# Substitutions in a minibinder against a halobacterial universal stress protein

The binder covered a surface formed by a strand near the C-terminus of a universal stress protein from Halobacteria, the helices on either side of that strand, and an adjoining loop.

Target sequence: MVILAAIDRDPGCKGVVETADDLATSMDMELVILHVVPEEGDEEGAREEVTEIVRSAIGDLEGVDLRIMPEQTRRDLPTGRTANHILQVAEDIDPDYIVIGSRKRTGLGKILLGSVSKLILSNAEVPVVTVEQKRRAEA

Starting binder sequence (82 residues): RRLRLGDRGLSIAHRRENGPPDARLVMFVDPASRTAVLSVYDSLDAEPTVLERFDLRAGITLAEVVRLSRPVARAAREALAQ

All structures and effects on binding came from computational models, and none was measured. Each design carried one substitution in the binder and was compared with the parent sequence, the best design up to that point.

## Strand 1, its preceding loop and the helix

The first design carried G9N, in the loop leading into binder strand 1, where the glycine backbone hydrogen-bonded to both the backbone and the side chain of target E132. Predicted affinity rose. The asparagine kept the backbone pairing, rested against E132 and hydrogen-bonded to it through its own side chain. A small, neutral amide probably suited this acidic neighbor, and G9N entered the parent sequence.

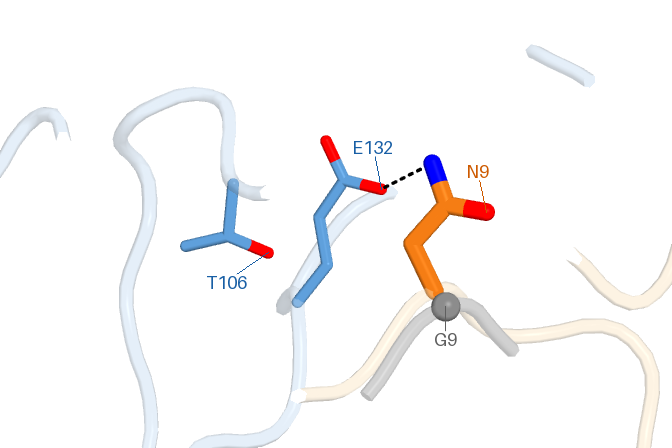
Close-up of G9N beside target T106 and E132, with the old side chain in gray, the new one in orange and target residues in blue. In every panel, a dashed line is a polar contact in that particular model; only those that persist from model to model count as bonds in the text.

A63L enlarged an alanine of the binder helix that only grazed target S26 and M27. Predicted binding was essentially unchanged, and the substitution was not kept. The leucine pressed against both residues and binder L62 gained contact with target D22, while binder F28 lost target G107. These gains and losses may have offset each other.

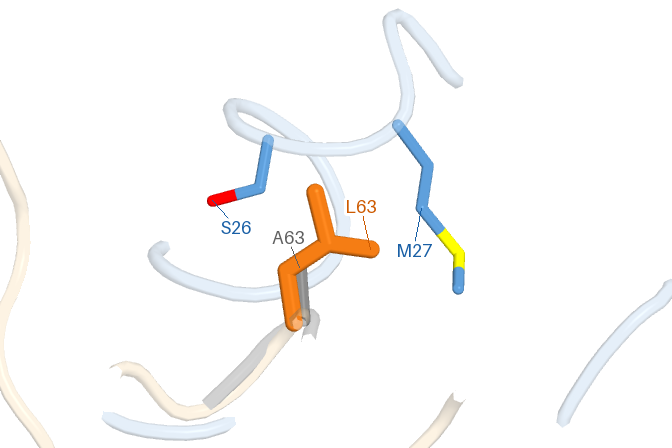
Close-up of A63L with target S26 and M27.

I12A shortened a strand 1 side chain that lay against target V129. Computed binding went down sharply. The binder adopted a different pose, in which the alanine had no consistent contact. A methyl group was probably too small to maintain the hydrophobic contact that helped align the two strands.

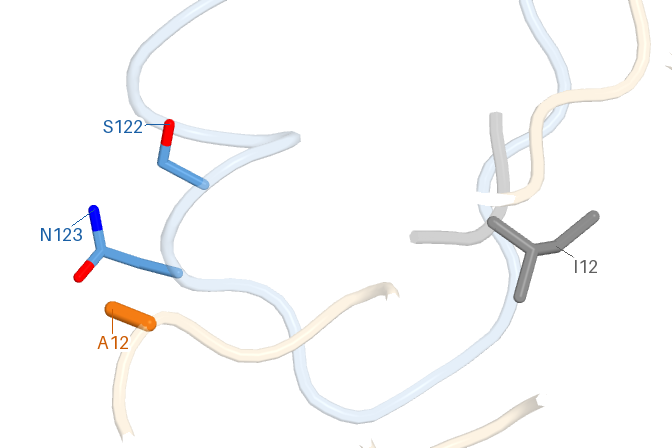
Close-up of I12A with target S122 and N123, the parent binder superposed on the variant.

I12L replaced the same isoleucine, the partner of target V129, with its isomer. Predicted affinity fell steeply. The pose again changed, and the leucine found no lasting partner. Hydrophobicity and volume thus seemed insufficient: isoleucine branches at the β-carbon, which favors strand geometry and may have given a closer fit to V129.

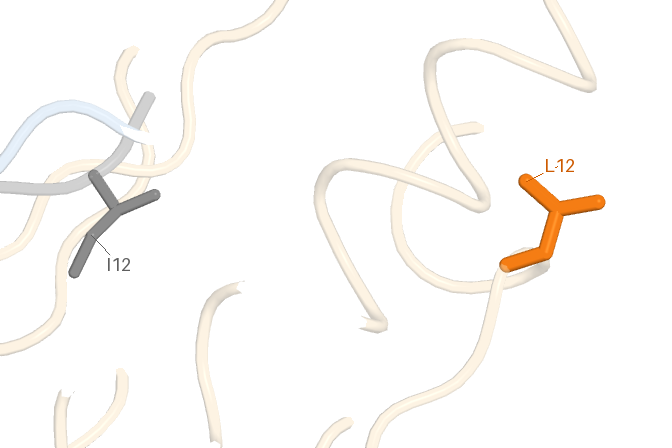
Close-up of I12L, with the parent binder superposed on the variant.

## The loop after strand 3 and the strand pairing

L44N put an amide in place of a loop leucine that rested on L121 and S122 of a target helix. Predicted binding was greatly reduced. The binder settled elsewhere, with N44 making no stable contact. A polar group was presumably a poor cover for the nonpolar side chain of L121.

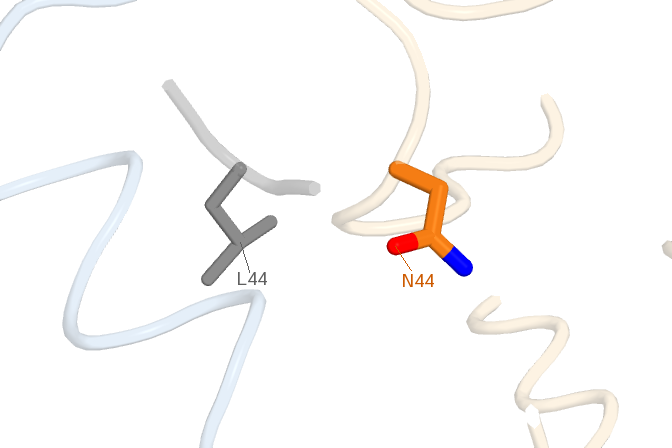
Close-up of L44N, with the parent binder superposed on the variant.

In the same binder loop, E47L replaced a glutamate that formed a salt bridge with target K110. Computed binding stayed about level, and the parent sequence was retained. The leucine only brushed K110, suggesting that this ion pair had contributed little, as is common for salt bridges exposed to water.

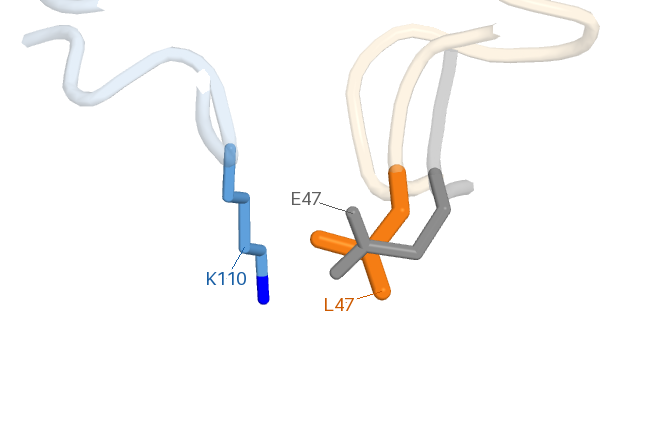
Close-up of E47L with target K110.

A13I altered a strand 1 residue whose backbone hydrogen-bonded to that of target V128. Predicted affinity hardly moved, so alanine remained. The isoleucine preserved the pairing and reached target L121, and binder A63 gained contact with target S26 and M27. However, binder R24 and L44 lost their interactions with target S122, so the added bulk may simply have traded some contacts for others.

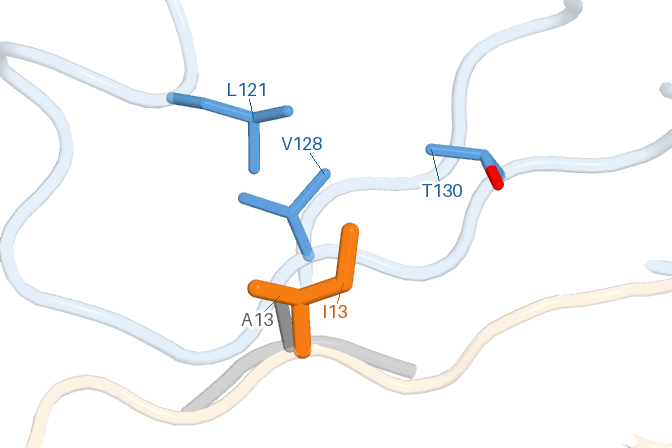
Close-up of A13I with target L121, V128 and T130.

S11D introduced a negative charge where the serine paired, backbone to backbone, with target T130. Predicted affinity fell markedly. The pose changed, and the aspartate had no persistent contact. Aspartate is a poor strand former, and its charge may also have been hard to accommodate so close to the paired backbones.

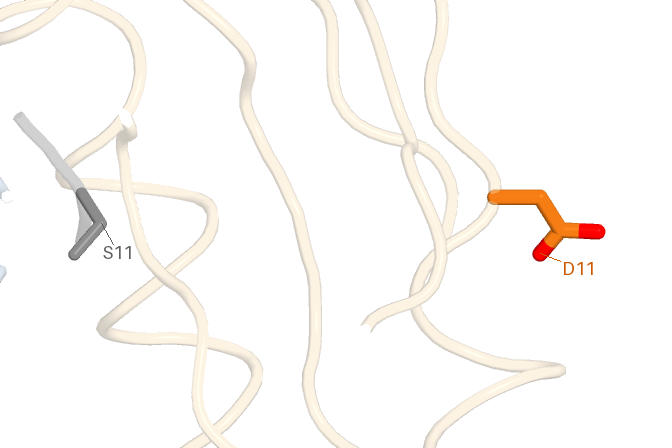
Close-up of S11D, with the parent binder superposed on the variant.

D45Q exchanged the loop aspartate that formed a salt bridge with target K118 for a neutral amide. Computed binding dropped a long way. No reliable pose emerged, so new contacts could not be assigned. Loss of the charge was a plausible cause, although a change in loop shape could not be excluded.

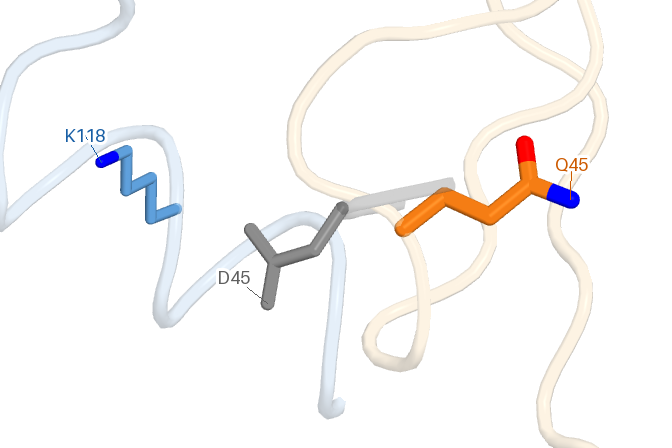
Close-up of D45Q with target K118.

D45L placed a hydrophobic residue at the same position, opposite target K118. Here too, predicted binding was strongly reduced. The binder took another pose, and the leucine held no regular contact. Since neither a polar nor a nonpolar neutral residue could stand in for aspartate, the bridge to K118 appeared to matter far more than the one to K110.

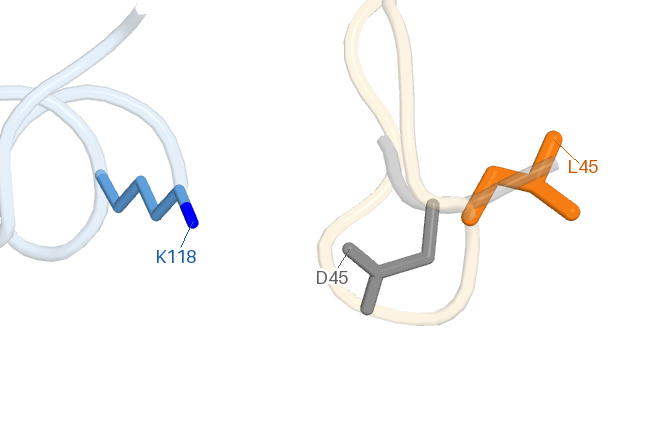
Close-up of D45L with target K118.

## Along strand 1

S11K put a long, positive side chain on the residue paired with target T130. Computed binding went down by a wide margin. The pose shifted: K11 had no consistent partner, binder R8 lost target G15 and E18, and binder M27, in strand 2, paired with target V128. With both charges disfavored, position 11 seemed to call for a compact, neutral residue.

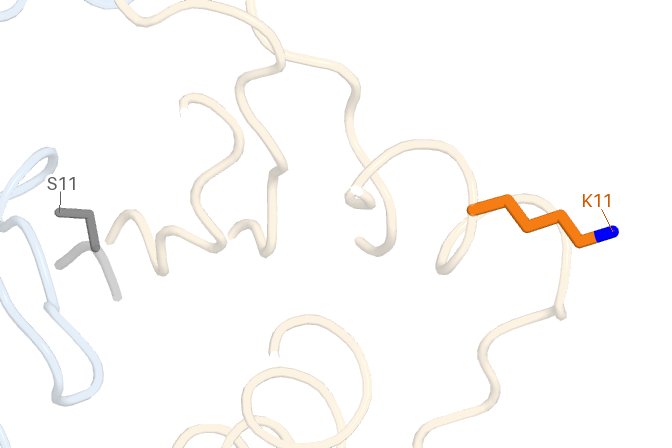
Close-up of S11K, with the parent binder superposed on the variant.

H14W enlarged the ring that lay against target P127. Predicted binding was about the same, and histidine was kept. The tryptophan also rested on P127, as aromatic rings often do on proline. Elsewhere, binder Y41 reached target G109 and binder V66 reached target M27, while N9 bonded to target E132 through its backbone instead of its side chain. Either ring apparently covered the proline adequately.

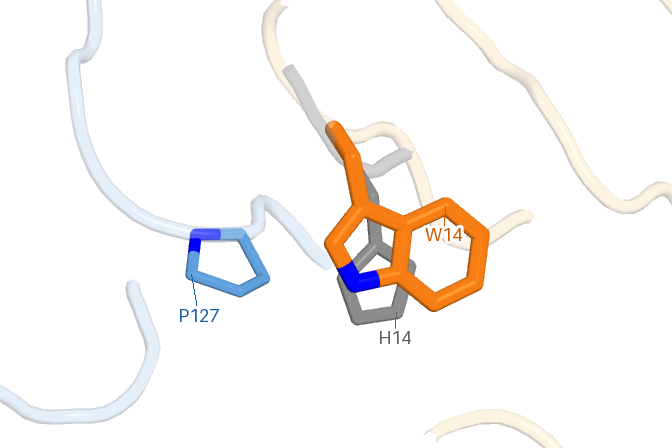
Close-up of H14W with target P127.

I12E placed a carboxylate at the position facing target V129. Predicted affinity fell heavily. The binder moved to a different pose, and the glutamate made no lasting contact. Burying a charge against valine is costly, and the result supported the inference that this site needed both the nonpolar character and the shape of isoleucine.

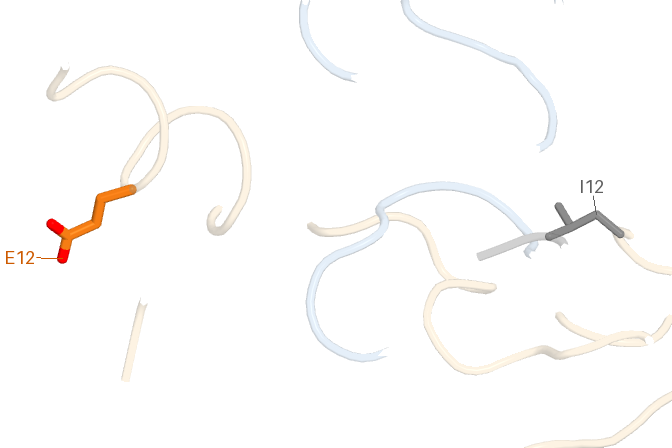
Close-up of I12E, with the parent binder superposed on the variant.

R15E reversed the charge of a strand 1 residue that only lightly touched target A124 and E125. Predicted binding was severely reduced. The pose changed, leaving E15 without a stable partner. The slight original contacts did not explain so large an effect, but replacing attraction to E125 with repulsion could have done so.

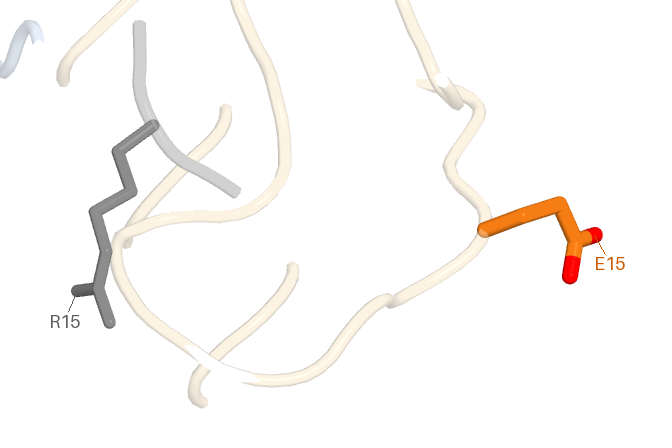
Close-up of R15E, with the parent binder superposed on the variant.

## The N-terminal loops and the sheet

R2Y replaced an arginine that formed salt bridges with target D21 and D22. Computed binding showed no clear change, and the substitution was not adopted. The tyrosine lay against target T25 and S26, further along the same helix. At this peripheral site, the ring's contacts may have made up for the lost ion pairs.

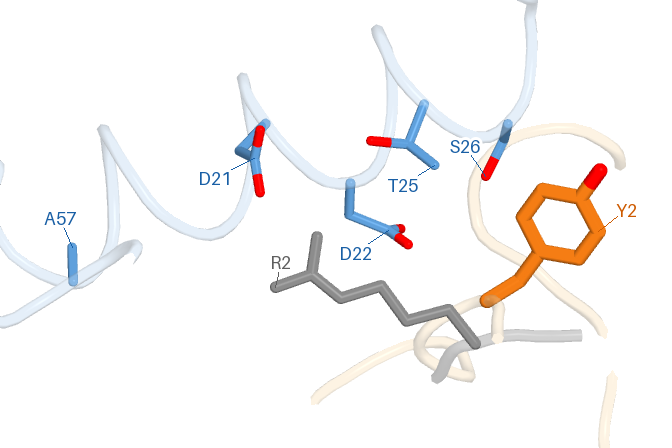
Close-up of R2Y with target D21, D22, T25, S26 and A57.

D22S changed the binder's own D22, a loop residue that had touched target S122 in the starting model but had no consistent contact in the parent sequence. Predicted binding was improved. The serine only skimmed S122, but in the binder helix R67 gained contact with target M27, and R70 lay against target Y97 and hydrogen-bonded to the backbone of target D96. The benefit was probably indirect, perhaps from removing a negative charge near an acidic target. D22S joined G9N in the parent sequence.

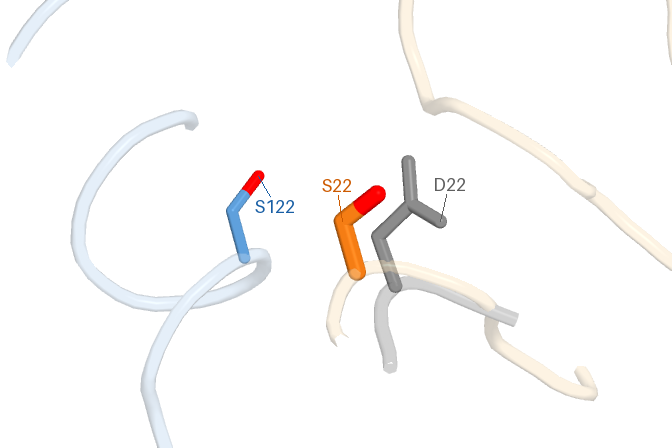
Close-up of binder D22S with target S122.

N9W put a large aromatic ring in place of the asparagine that touched and hydrogen-bonded to target E132. Predicted affinity fell. The tryptophan kept the backbone bonds and spread over target S102, K104, R105, T106, T130, V131 and E132. Meanwhile, binder F28 lost target K110, and R67 and R70 lost their links to target M27 and D96. The ring may have disturbed the seating of the binder in a way that the smaller asparagine did not.

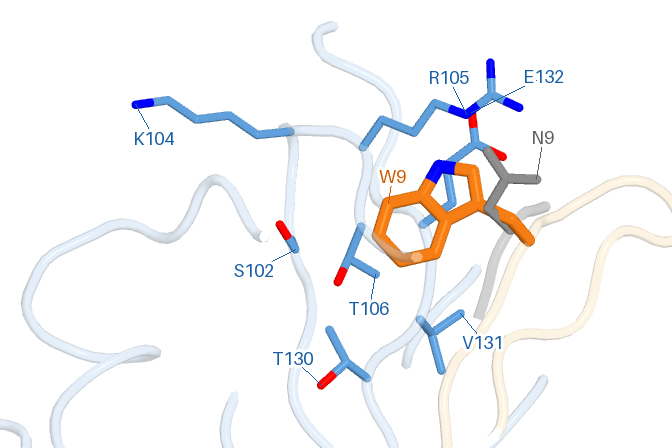
Close-up of N9W with target S102, K104, R105, T106, T130, V131 and E132.

S11G removed the side chain from the residue paired with target T130. Computed binding went down drastically. The pose shifted, G11 had no regular contact, binder N9 lost its pairing with target E132, and binder M27 paired with T130 instead. Glycine may have made the strand too flexible. Serine's backbone contact alone did not explain why it outperformed aspartate, lysine and glycine.

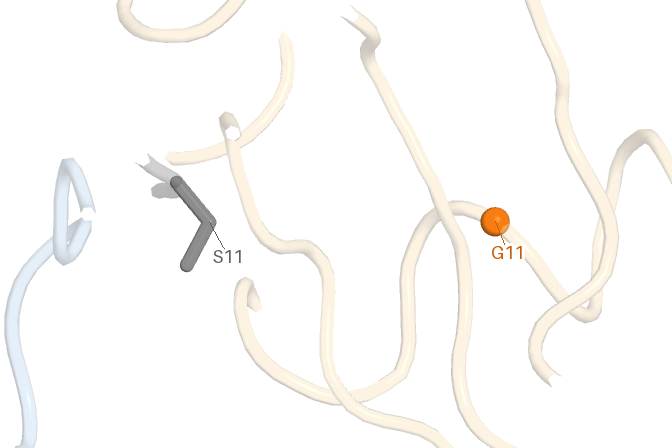
Close-up of S11G, with the parent binder superposed on the variant.

V26Q introduced a polar side chain in strand 2, where the valine rested against target I111. Predicted binding was reduced, and valine was retained. The glutamine made no lasting contact, binder Y41 lost target G109 and I111, and binder R15 lost target E125. The valine had probably helped hold the target loop against the binder sheet through a small hydrophobic cluster.

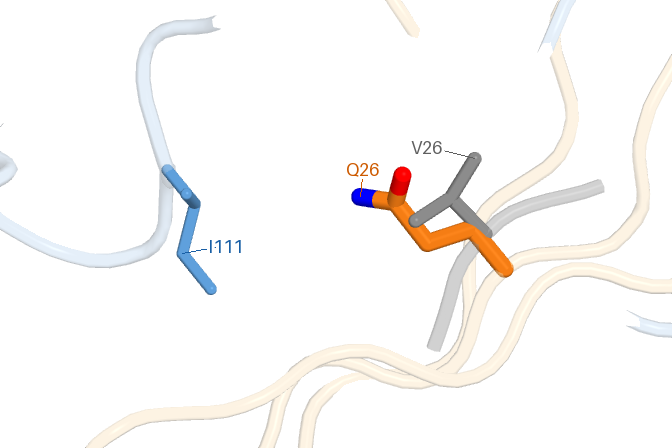
Close-up of V26Q with target I111.

## The resulting complex

The best design overall was G9N/D22S. It had a confidently modelled interface and a higher predicted affinity than the starting binder.

Final binder sequence: RRLRLGDRNLSIAHRRENGPPSARLVMFVDPASRTAVLSVYDSLDAEPTVLERFDLRAGITLAEVVRLSRPVARAAREALAQ

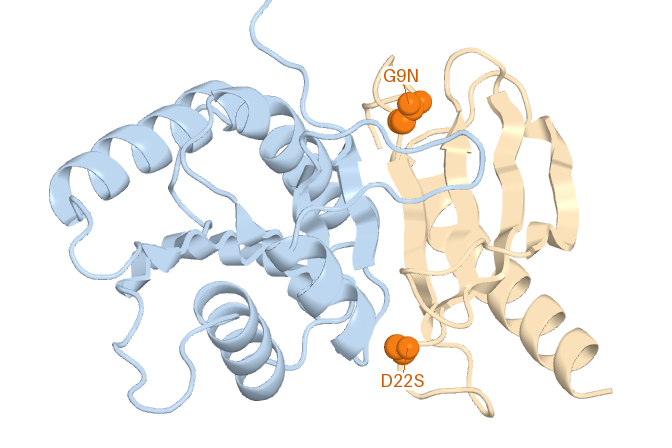
The whole final complex, with the target in pale blue, the binder in pale orange and the side chains that differ from the start as orange spheres.

## Requirements of the target surface

The predictions favored a binder whose backbone paired with target V128, T130 and E132. Along that binder strand, they preferred isoleucine at position 12 against target V129, serine at 11, and arginine over glutamate at 15, near target E125. Asparagine at 9 did better than glycine or tryptophan, and serine at 22 did better than aspartate.

Beside the strand, the models favored leucine at binder position 44 on target L121, aspartate at 45 opposite target K118, and valine at 26 on target I111. Binder R24 bonded to the target backbone around S122, F28 and Y41 covered the loop containing I111, and V66, R67 and R70 met the patch around target M27 and Y97. These six residues were not varied, so their importance was untested.

Binder positions 2, 13, 14, 47 and 63 tolerated the hydrophobic or aromatic replacements tried, without predicted gain. The predictions argued against polar residues at the hydrophobic contacts, loss of the charge facing K118, added negative charge on the pairing strand, and even a conservative change at position 12. They also gave no support to adding bulk merely to touch more of the target.